Nanobody variants against archaeal ribonuclease P protein component 4

Target, ribonuclease P protein component 4 from Archaea: MDARAVATERCDYLLKLACSNWKKEPSLAKRYVTMARRLAMRHRVRLGSKRFCKKCGAPWIPGVSLRVRLSQKKALYICLGCNKVKAFPYSGK

Starting nanobody, numbered sequentially along the chain: QVQLQESGGGLVQPGSSLRLSCAASGFTFSDYFMAWVRQAPGKGPEWVSSIFSGGGDTWYATSVKGRFSISRDNPSKTLYLQMNSLRPEDSAVYYCARGGWGYDDGIDYYRGQGTQVTVSS

Predicted starting complex, target first:
């Protein structure tokens, strides 16, 4: 099996664990995000831009650690861990 | 291309139940968080509930916790919202939403055209 493919599966699993632990153990959840980021960097895995907060390391769960507001042609992703805002193009109808 | 189609809304009395459905196509449904978002006339959108890509983990807005239940069936690519003990303040257009979780850097969150829920006596 390709090493990058294995690393991708591990990153996905770490980010799942981060989401599962966010409410009860936020520090542990952020450590899982950090582990996924390090593994992705080592193996050149693309994690995307909407799975966690790059500033504070919170895994993004809509409504829990993330608030999404729709504004015409933008989706505003507001991290509820640190209040950083990131805007993405809105492509819905 | 991503398509989401909501159904199951209607006009009901307070205290009634409704089950909303969302049929998804054009993407690998099991790879994505799914959510329900609602919007009442003249108000901004309100997040209602989210469910993890594999099911199991679910999250609810305080206003609906204990009354609404989100679920998904990944083989049939269908998202559900069971709404019990409906109140007039639950009246809104309900949208099924796919976030840009994980795999789409340039593509934002998608939603369908919505299904109207009206709760009045």
């Amino acid at each position: 099996m390709d090493a990058r493919a294995v690393a991708t599966e591990r990153c996905d699993y770490l980010l799942k664990l981060a989401c599962s632990n966010w409410k009860k153990e936020p520090s542990l959840a952020k450590r899982y995000v950090t582990m996924a980021r390090r593994l992705a960097m080592r193996h050149r895995v693309r994690l995307g831009s909407k799975r966690f907060c790059k500033k504070c390391g919170a895994p993004w769960i809509p409504g829990v650690s993330l608030r999404v507001r729709l504004s015409q042609k933008k989706a505003l992703y507001i991290c509820l861990g640190c209040n950083k805002v990131k805007a993405f193009p809105y492509s819905g109808k | 291309q991503v398509q989401l189609q909501e159904s199951g809304g209607g006009l009901v009395q307070p205290g009634s139940s409704l089950r909303l459905s969302c049929a998804a196509s054009g993407f690998t449904f099991s790879d994505y968080f799914m959510a329900w978002v609602r919007q009442a006339p003249g108000k901004g959108p309100e997040w209602v509930s989210s469910i993890f890509s594999g099911g199991g983990d679910t999250w609810y807005a305080t206003s609906v916790k204990g009354r609404f239940s989100i679920s998904r069936d990944n083989p049939s690519k269908t998202l559900y919202l069971q709404m019990n003990s409906l109140r007039p303040e639950d009246s809104a257009v309900y949208y099924c939403a796919r976030g840009g979780w994980g795999y789409d850097d340039g593509i934002d969150y998608y939603r369908g055209q919505g299904t109207q829920v009206t709760v009045s006596s």

All structures and outcomes below were computed predictions, and none came from a laboratory measurement.

Design 1. With S50M and W59E in CDR2 and G102K in CDR3, predicted affinity was far lower than for the starting nanobody. Binder S50 had hydrogen-bonded to the backbone of target P62, and binder W59 had covered target I61 and V64. No reliable pose emerged, but losing the hydroxyl and placing a charge against hydrophobic residues were both plausible costs.

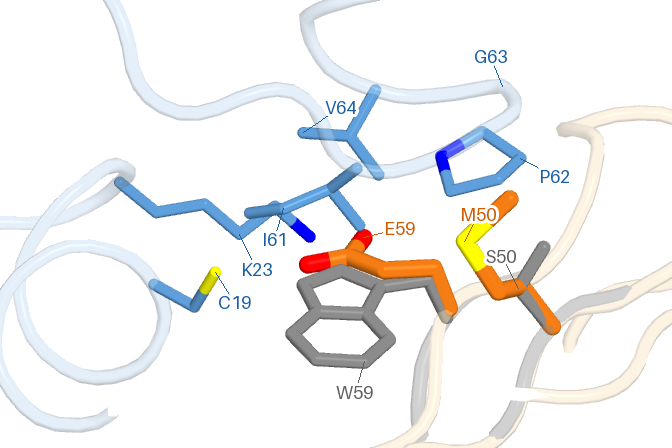
W59E and S50M overlaid on the earlier pose near target I61, P62 and V64, with old side chains gray, new ones orange and target residues blue. These views use one predicted model apiece and draw its polar contacts as dashes; the text goes by what most predictions agree on, which may be fewer bonds.

Design 2. F52L in CDR2, with Y103V and D108Q in CDR3, reduced predicted binding relative to the start. Originally, F52 rested against target K16, Y103 hydrogen-bonded to target D12, and D108 lay against target Y90. The variant's placement was uncertain, so the loss could not be traced to one contact.

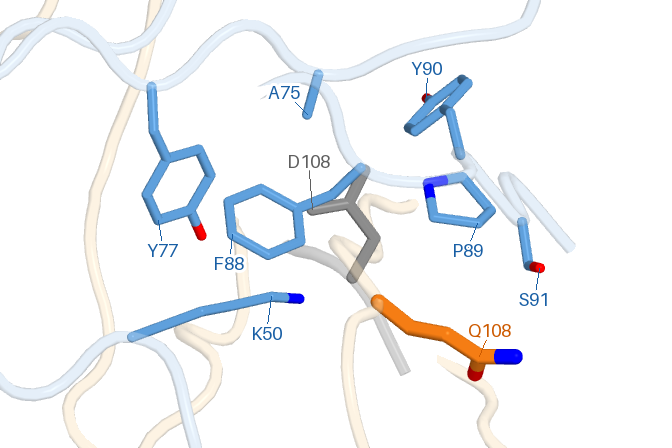
D108Q with target K50, Y77 and Y90.

Design 3. The CDR3 mutations G100A, I107G and D108N improved the modelled interface, and this design became the running best. A100 reached target P62, and N108 hydrogen-bonded to target K50. The backbone hydrogen bond at binder position 107 moved from target K50 to Y77. Binder W101 and Y103 gained hydrogen bonds to target R51, as did the backbone of binder Y109 to target Y77. Glycine's flexibility may have let the loop settle, although no mutation was tested alone.

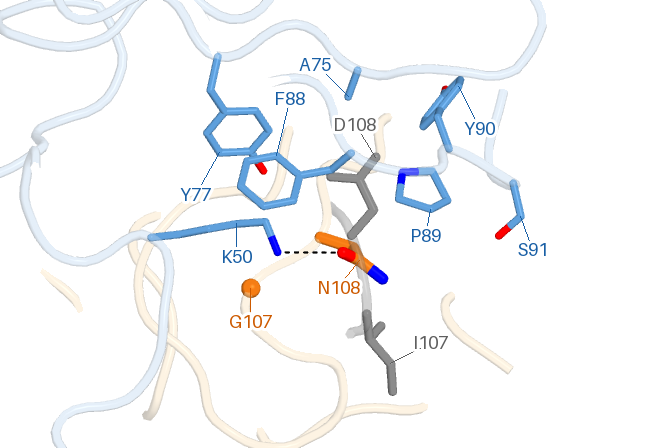
D108N and I107G with target K50, Y77 and Y90.

Design 4. S50Y, D57T and G106D were together predicted to be very harmful to the running best. All three sites had supplied hydrogen bonds: S50 to target P62, D57 to target S20, and the G106 backbone to target S49 and K50. With no dependable pose, crowding by the larger tyrosine remained only a possible explanation.

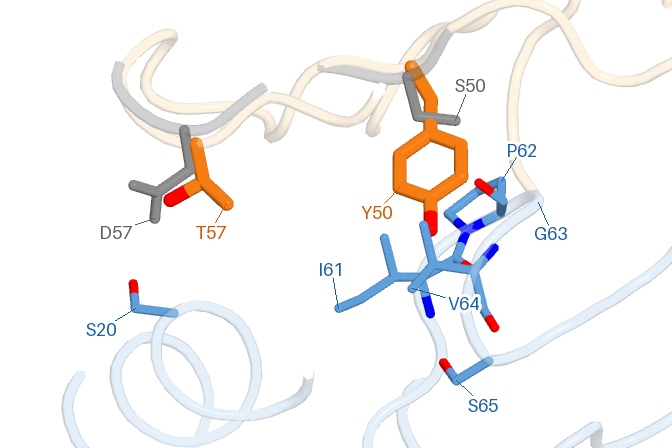
S50Y and D57T overlaid on the earlier pose near target S20 and P62.

Design 5. The combination of S50W, Y103H and Y110Q was far inferior by the score. Y103 had hydrogen-bonded to target D12 and R51, and Y110 had leaned on target G92. The new contacts could not be established, but tryptophan probably fitted poorly where a small serine had met the target backbone.

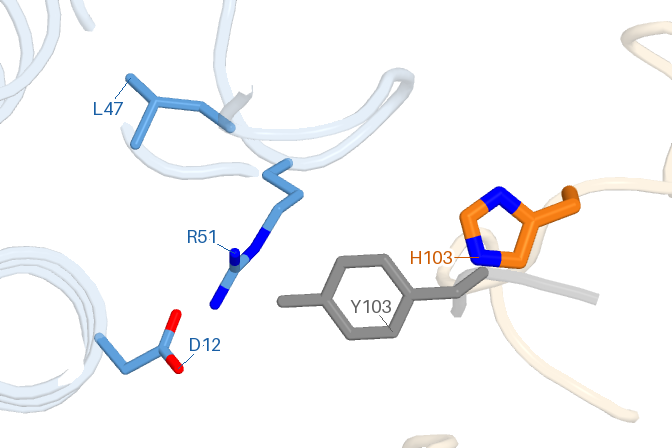
Y103H overlaid on the earlier pose near target D12, L47 and R51.

Design 6. With S30D, F52L and A100P, predicted affinity was higher, and all three were carried forward. P100 kept alanine's contact with target P62 and added target K50 and L66, suggesting that its compact ring filled space while stiffening the loop. L52 preserved the packing against target K16, which binder W101 now also reached. Position 30, in CDR1, made no consistent contact before or after. F52L had also appeared in design 2, so its own contribution was unclear.

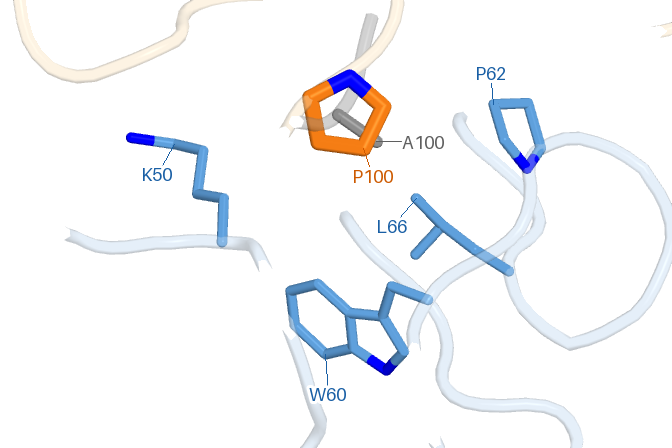
A100P with target K50, W60, P62 and L66.

Design 7. After W101K, G107D and Y109D, the modelled interface deteriorated sharply. W101 had packed against target L15, K16, C19 and R51, whereas lysine found no lasting partner. Y109 had covered target V68 and L70, whereas aspartate only grazed target G92. The nanobody shifted, and its P100 and Y103 also lost contacts. Charged side chains appeared to be poor substitutes for aromatic rings on these largely nonpolar patches.

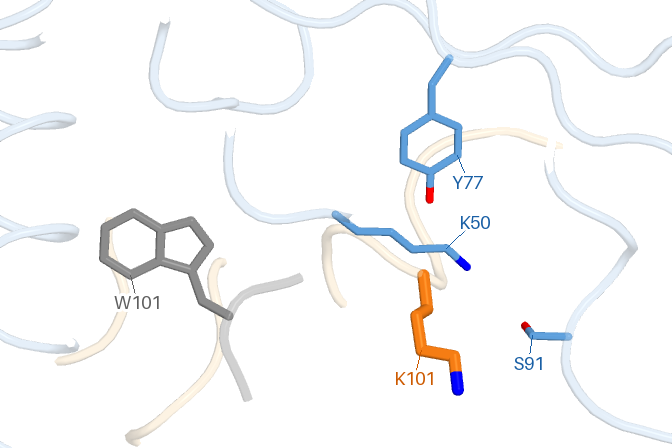
W101K with target K50, Y77 and S91, the old binder overlaid on the new pose.

Design 8. S53V, Y103V and N108Q left predicted binding essentially unchanged, and the running best remained design 6. In CDR2, V53 packed against target K16, which serine had only brushed. V103 gave up tyrosine's contacts with target L47, G48 and R51, while Q108 hydrogen-bonded to the backbone of target P89 instead of to target K50. Gains and losses may have cancelled.

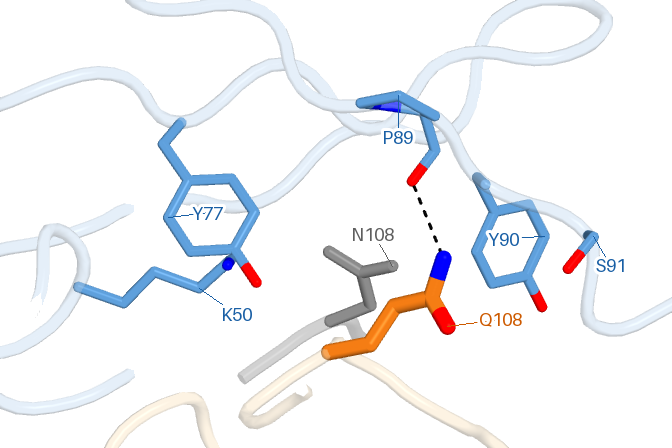
N108Q with target K50, P89 and Y90.

Design 9. Introducing P100K, Y103W and G107H greatly reduced predicted binding. Each enlarged a CDR3 side chain, and the complex could not be modelled with confidence. Lysine may have been repelled by target K50, against which proline had packed, and histidine may have lacked room near target K50 and Y77.

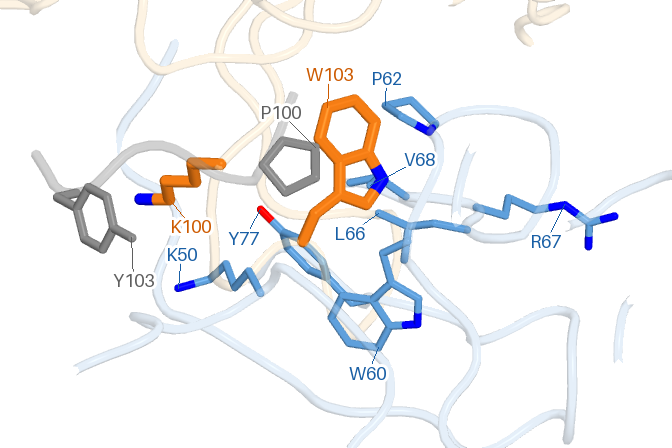
Y103W and P100K overlaid on the earlier pose near target K50, P62 and L66.

Design 10. For P100L, Y103S and N108R, predicted affinity was much lower. L100 contacted target K50 and Y77 but no longer P62 or L66, and S103 had no regular partner. R108 lost asparagine's hydrogen bond to target K50, possibly through charge repulsion. The backbone bond from binder Y109 to target Y77 also disappeared, suggesting a displaced loop.

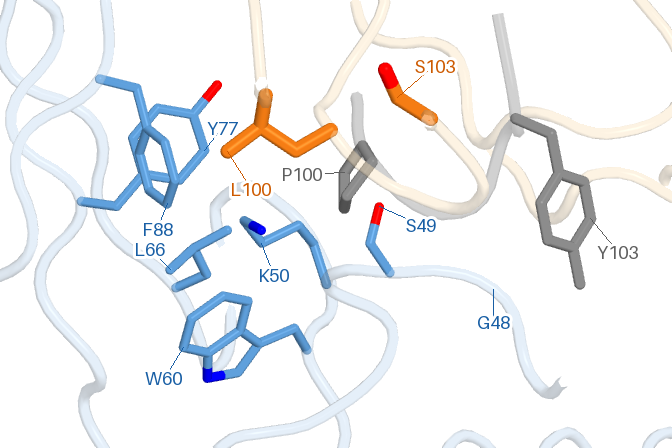
P100L and Y103S with target G48, K50, L66 and Y77.

Design 11. The pair S50I and Y109F was predicted to be strongly harmful, and gave no trustworthy pose. Phenylalanine could in principle have retained tyrosine's packing on target V68 and L70 and its backbone bond to target Y77. The likelier cause was therefore isoleucine, which was bulkier than serine and lacked a hydroxyl to offer target P62.

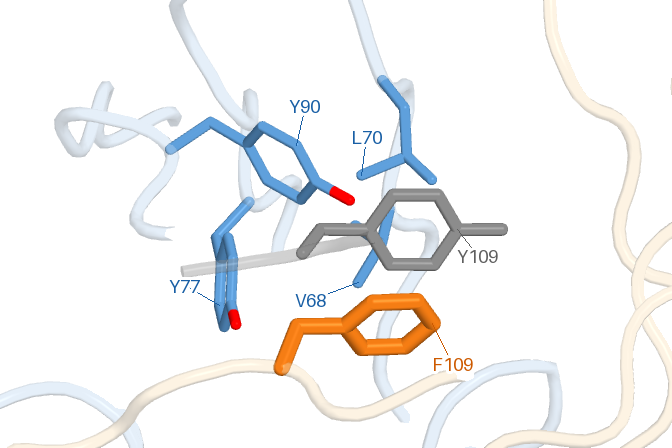
Y109F with target V68, L70 and Y77.

Design 12. W59E, G99M and W101E made the modelled interface deteriorate severely. W59 had spanned target C19, K23, I61 and V64, W101 had packed against the target helix around K16, and G99 had lightly touched target P62. The new arrangement was unresolved, but glutamates were unlikely to replace such broad ring surfaces.

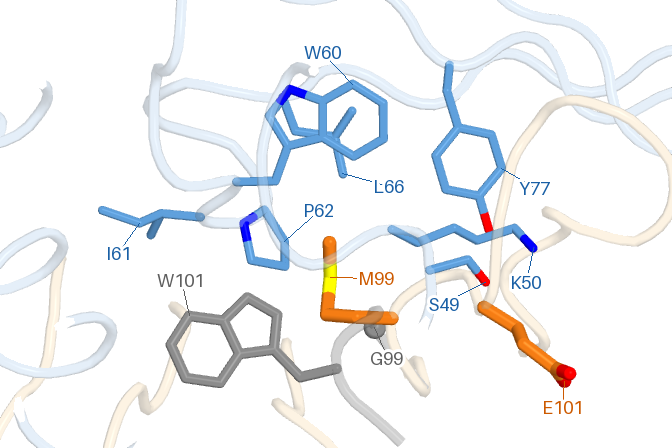
W101E and G99M overlaid on the earlier pose near target K50, W60 and P62.

Design 13. A variant carrying D57W, W59F and P100F was markedly inferior by the score. It replaced the aspartate bonded to target S20, shrank the ring over target I61 and V64, and put a large aromatic in proline's site beside target L66. Without a credible pose, these possible costs could not be separated.

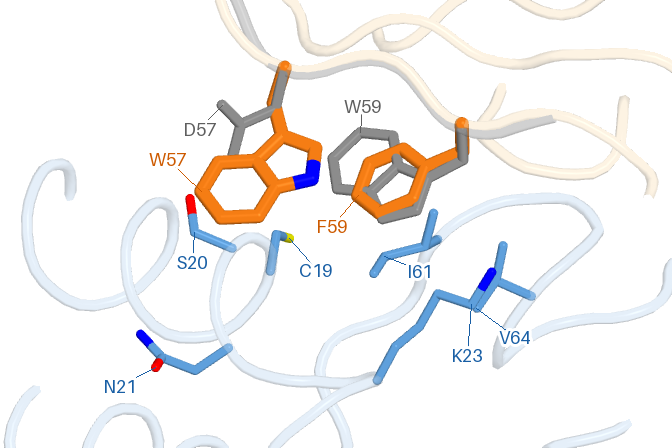
W59F and D57W overlaid on the earlier pose near target S20, I61 and V64.

Design 14. With S53F, W59Q and N108W, predicted binding was heavily reduced. The mutations removed the ring covering target I61 and V64 and the amide bonded to target K50, and the nanobody had no clear placement. Since glutamine is neutral, lost packing offered an explanation shared with the W59E designs, although the accompanying mutations could also have been responsible.

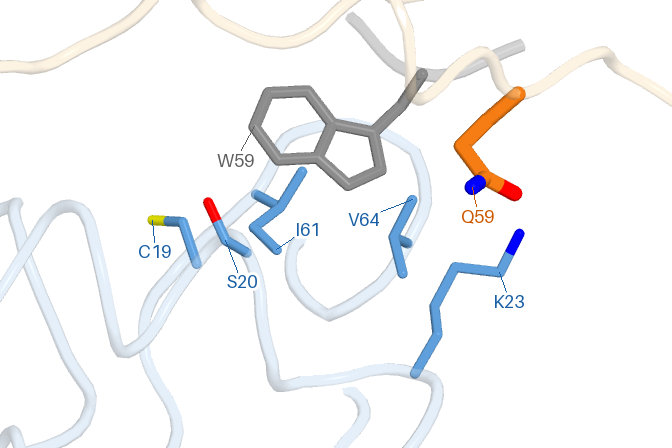
W59Q with target C19, K23, I61 and V64.

Design 15. G107I and N108R gave a far lower predicted affinity. G107 had just touched target K50 and Y77, and N108 had hydrogen-bonded to that lysine. No firm pose was obtained. Restoring the starting isoleucine may have restricted the loop, while arginine may have brought like charges together.

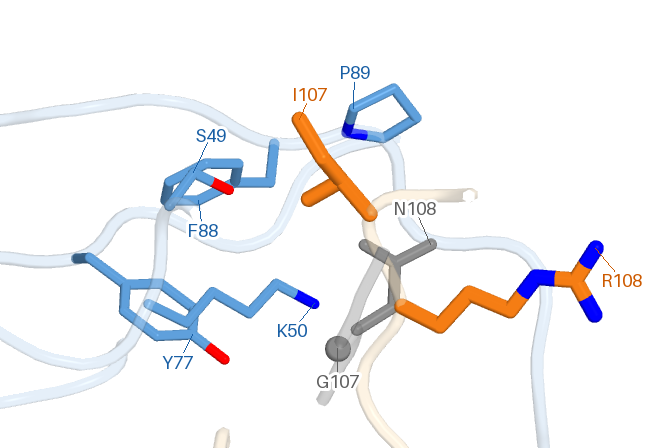
N108R and G107I with target K50, Y77 and F88.

Design 16. Combining S53V with Y103T was far superior by the score, and this design replaced design 6 as the running best. V53 packed against target K16, and the backbone of binder W101 gained a hydrogen bond to target R51. T103 made no persistent contact, and binder W101, G106 and N108 lost interactions with target C19, S49 and K50, respectively. The contacts thus did not explain the size of the gain. Design 8 had also contained V53, which pointed to threonine over valine at binder position 103, retention of N108, or both.

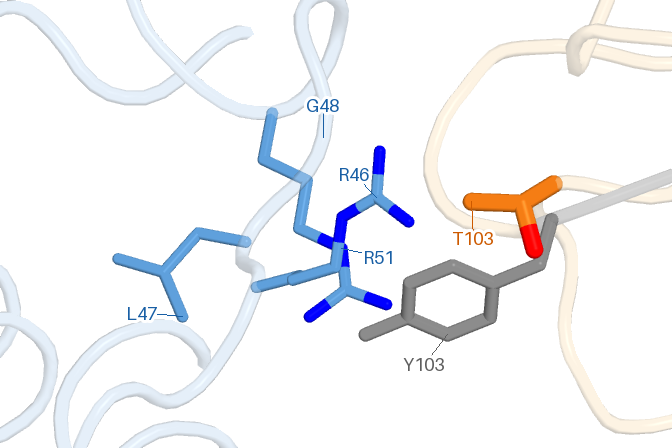
Y103T with target R46, L47, G48 and R51.

Design 16 was the best overall, with much higher predicted affinity than the start. It carried S30D, F52L, S53V, G100P, Y103T, I107G and D108N, and its interface was modelled with confidence.

Final nanobody: QVQLQESGGGLVQPGSSLRLSCAASGFTFDDYFMAWVRQAPGKGPEWVSSILVGGGDTWYATSVKGRFSISRDNPSKTLYLQMNSLRPEDSAVYYCARGPWGTDDGGNYYRGQGTQVTVSS

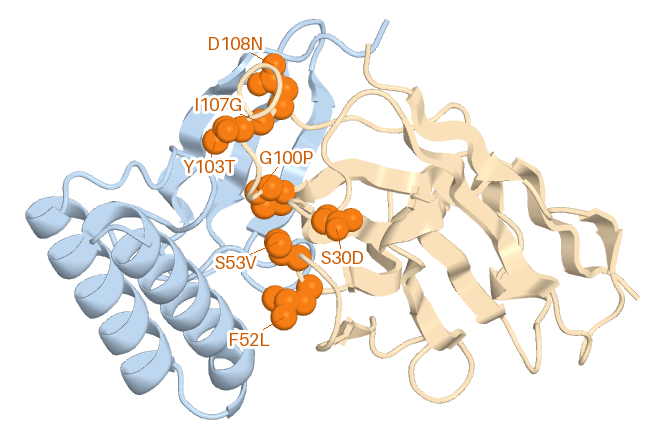
The whole final complex, with the target pale blue, the binder pale orange and side chains differing from the start as orange spheres.

Overall, the predictions favored aromatic packing around the target's I61 to V64 loop, supplied by binder F33, framework W47 and W59, with a small serine at binder position 50 bonding to the backbone of target P62. Along the target helix, they favored aliphatic binder residues at 52 and 53 against target K16, and an aspartate at 57 to hydrogen-bond with target S20.

In CDR3, the preferred pattern was a compact proline at 100, tryptophan at 101 against target L15, K16 and R51, and tyrosine at 109 over target V68, L70 and Y77. Binder glycines at 106 and 107, threonine at 103 and asparagine at 108 accompanied the best result, although among these only G106 retained a clear contact. The predictions disfavored larger residues at binder position 50, replacement of W59 or W101, bulky side chains at 100 or 107, and arginine at 108. Because mutations always came in groups, each of these preferences remained an inference.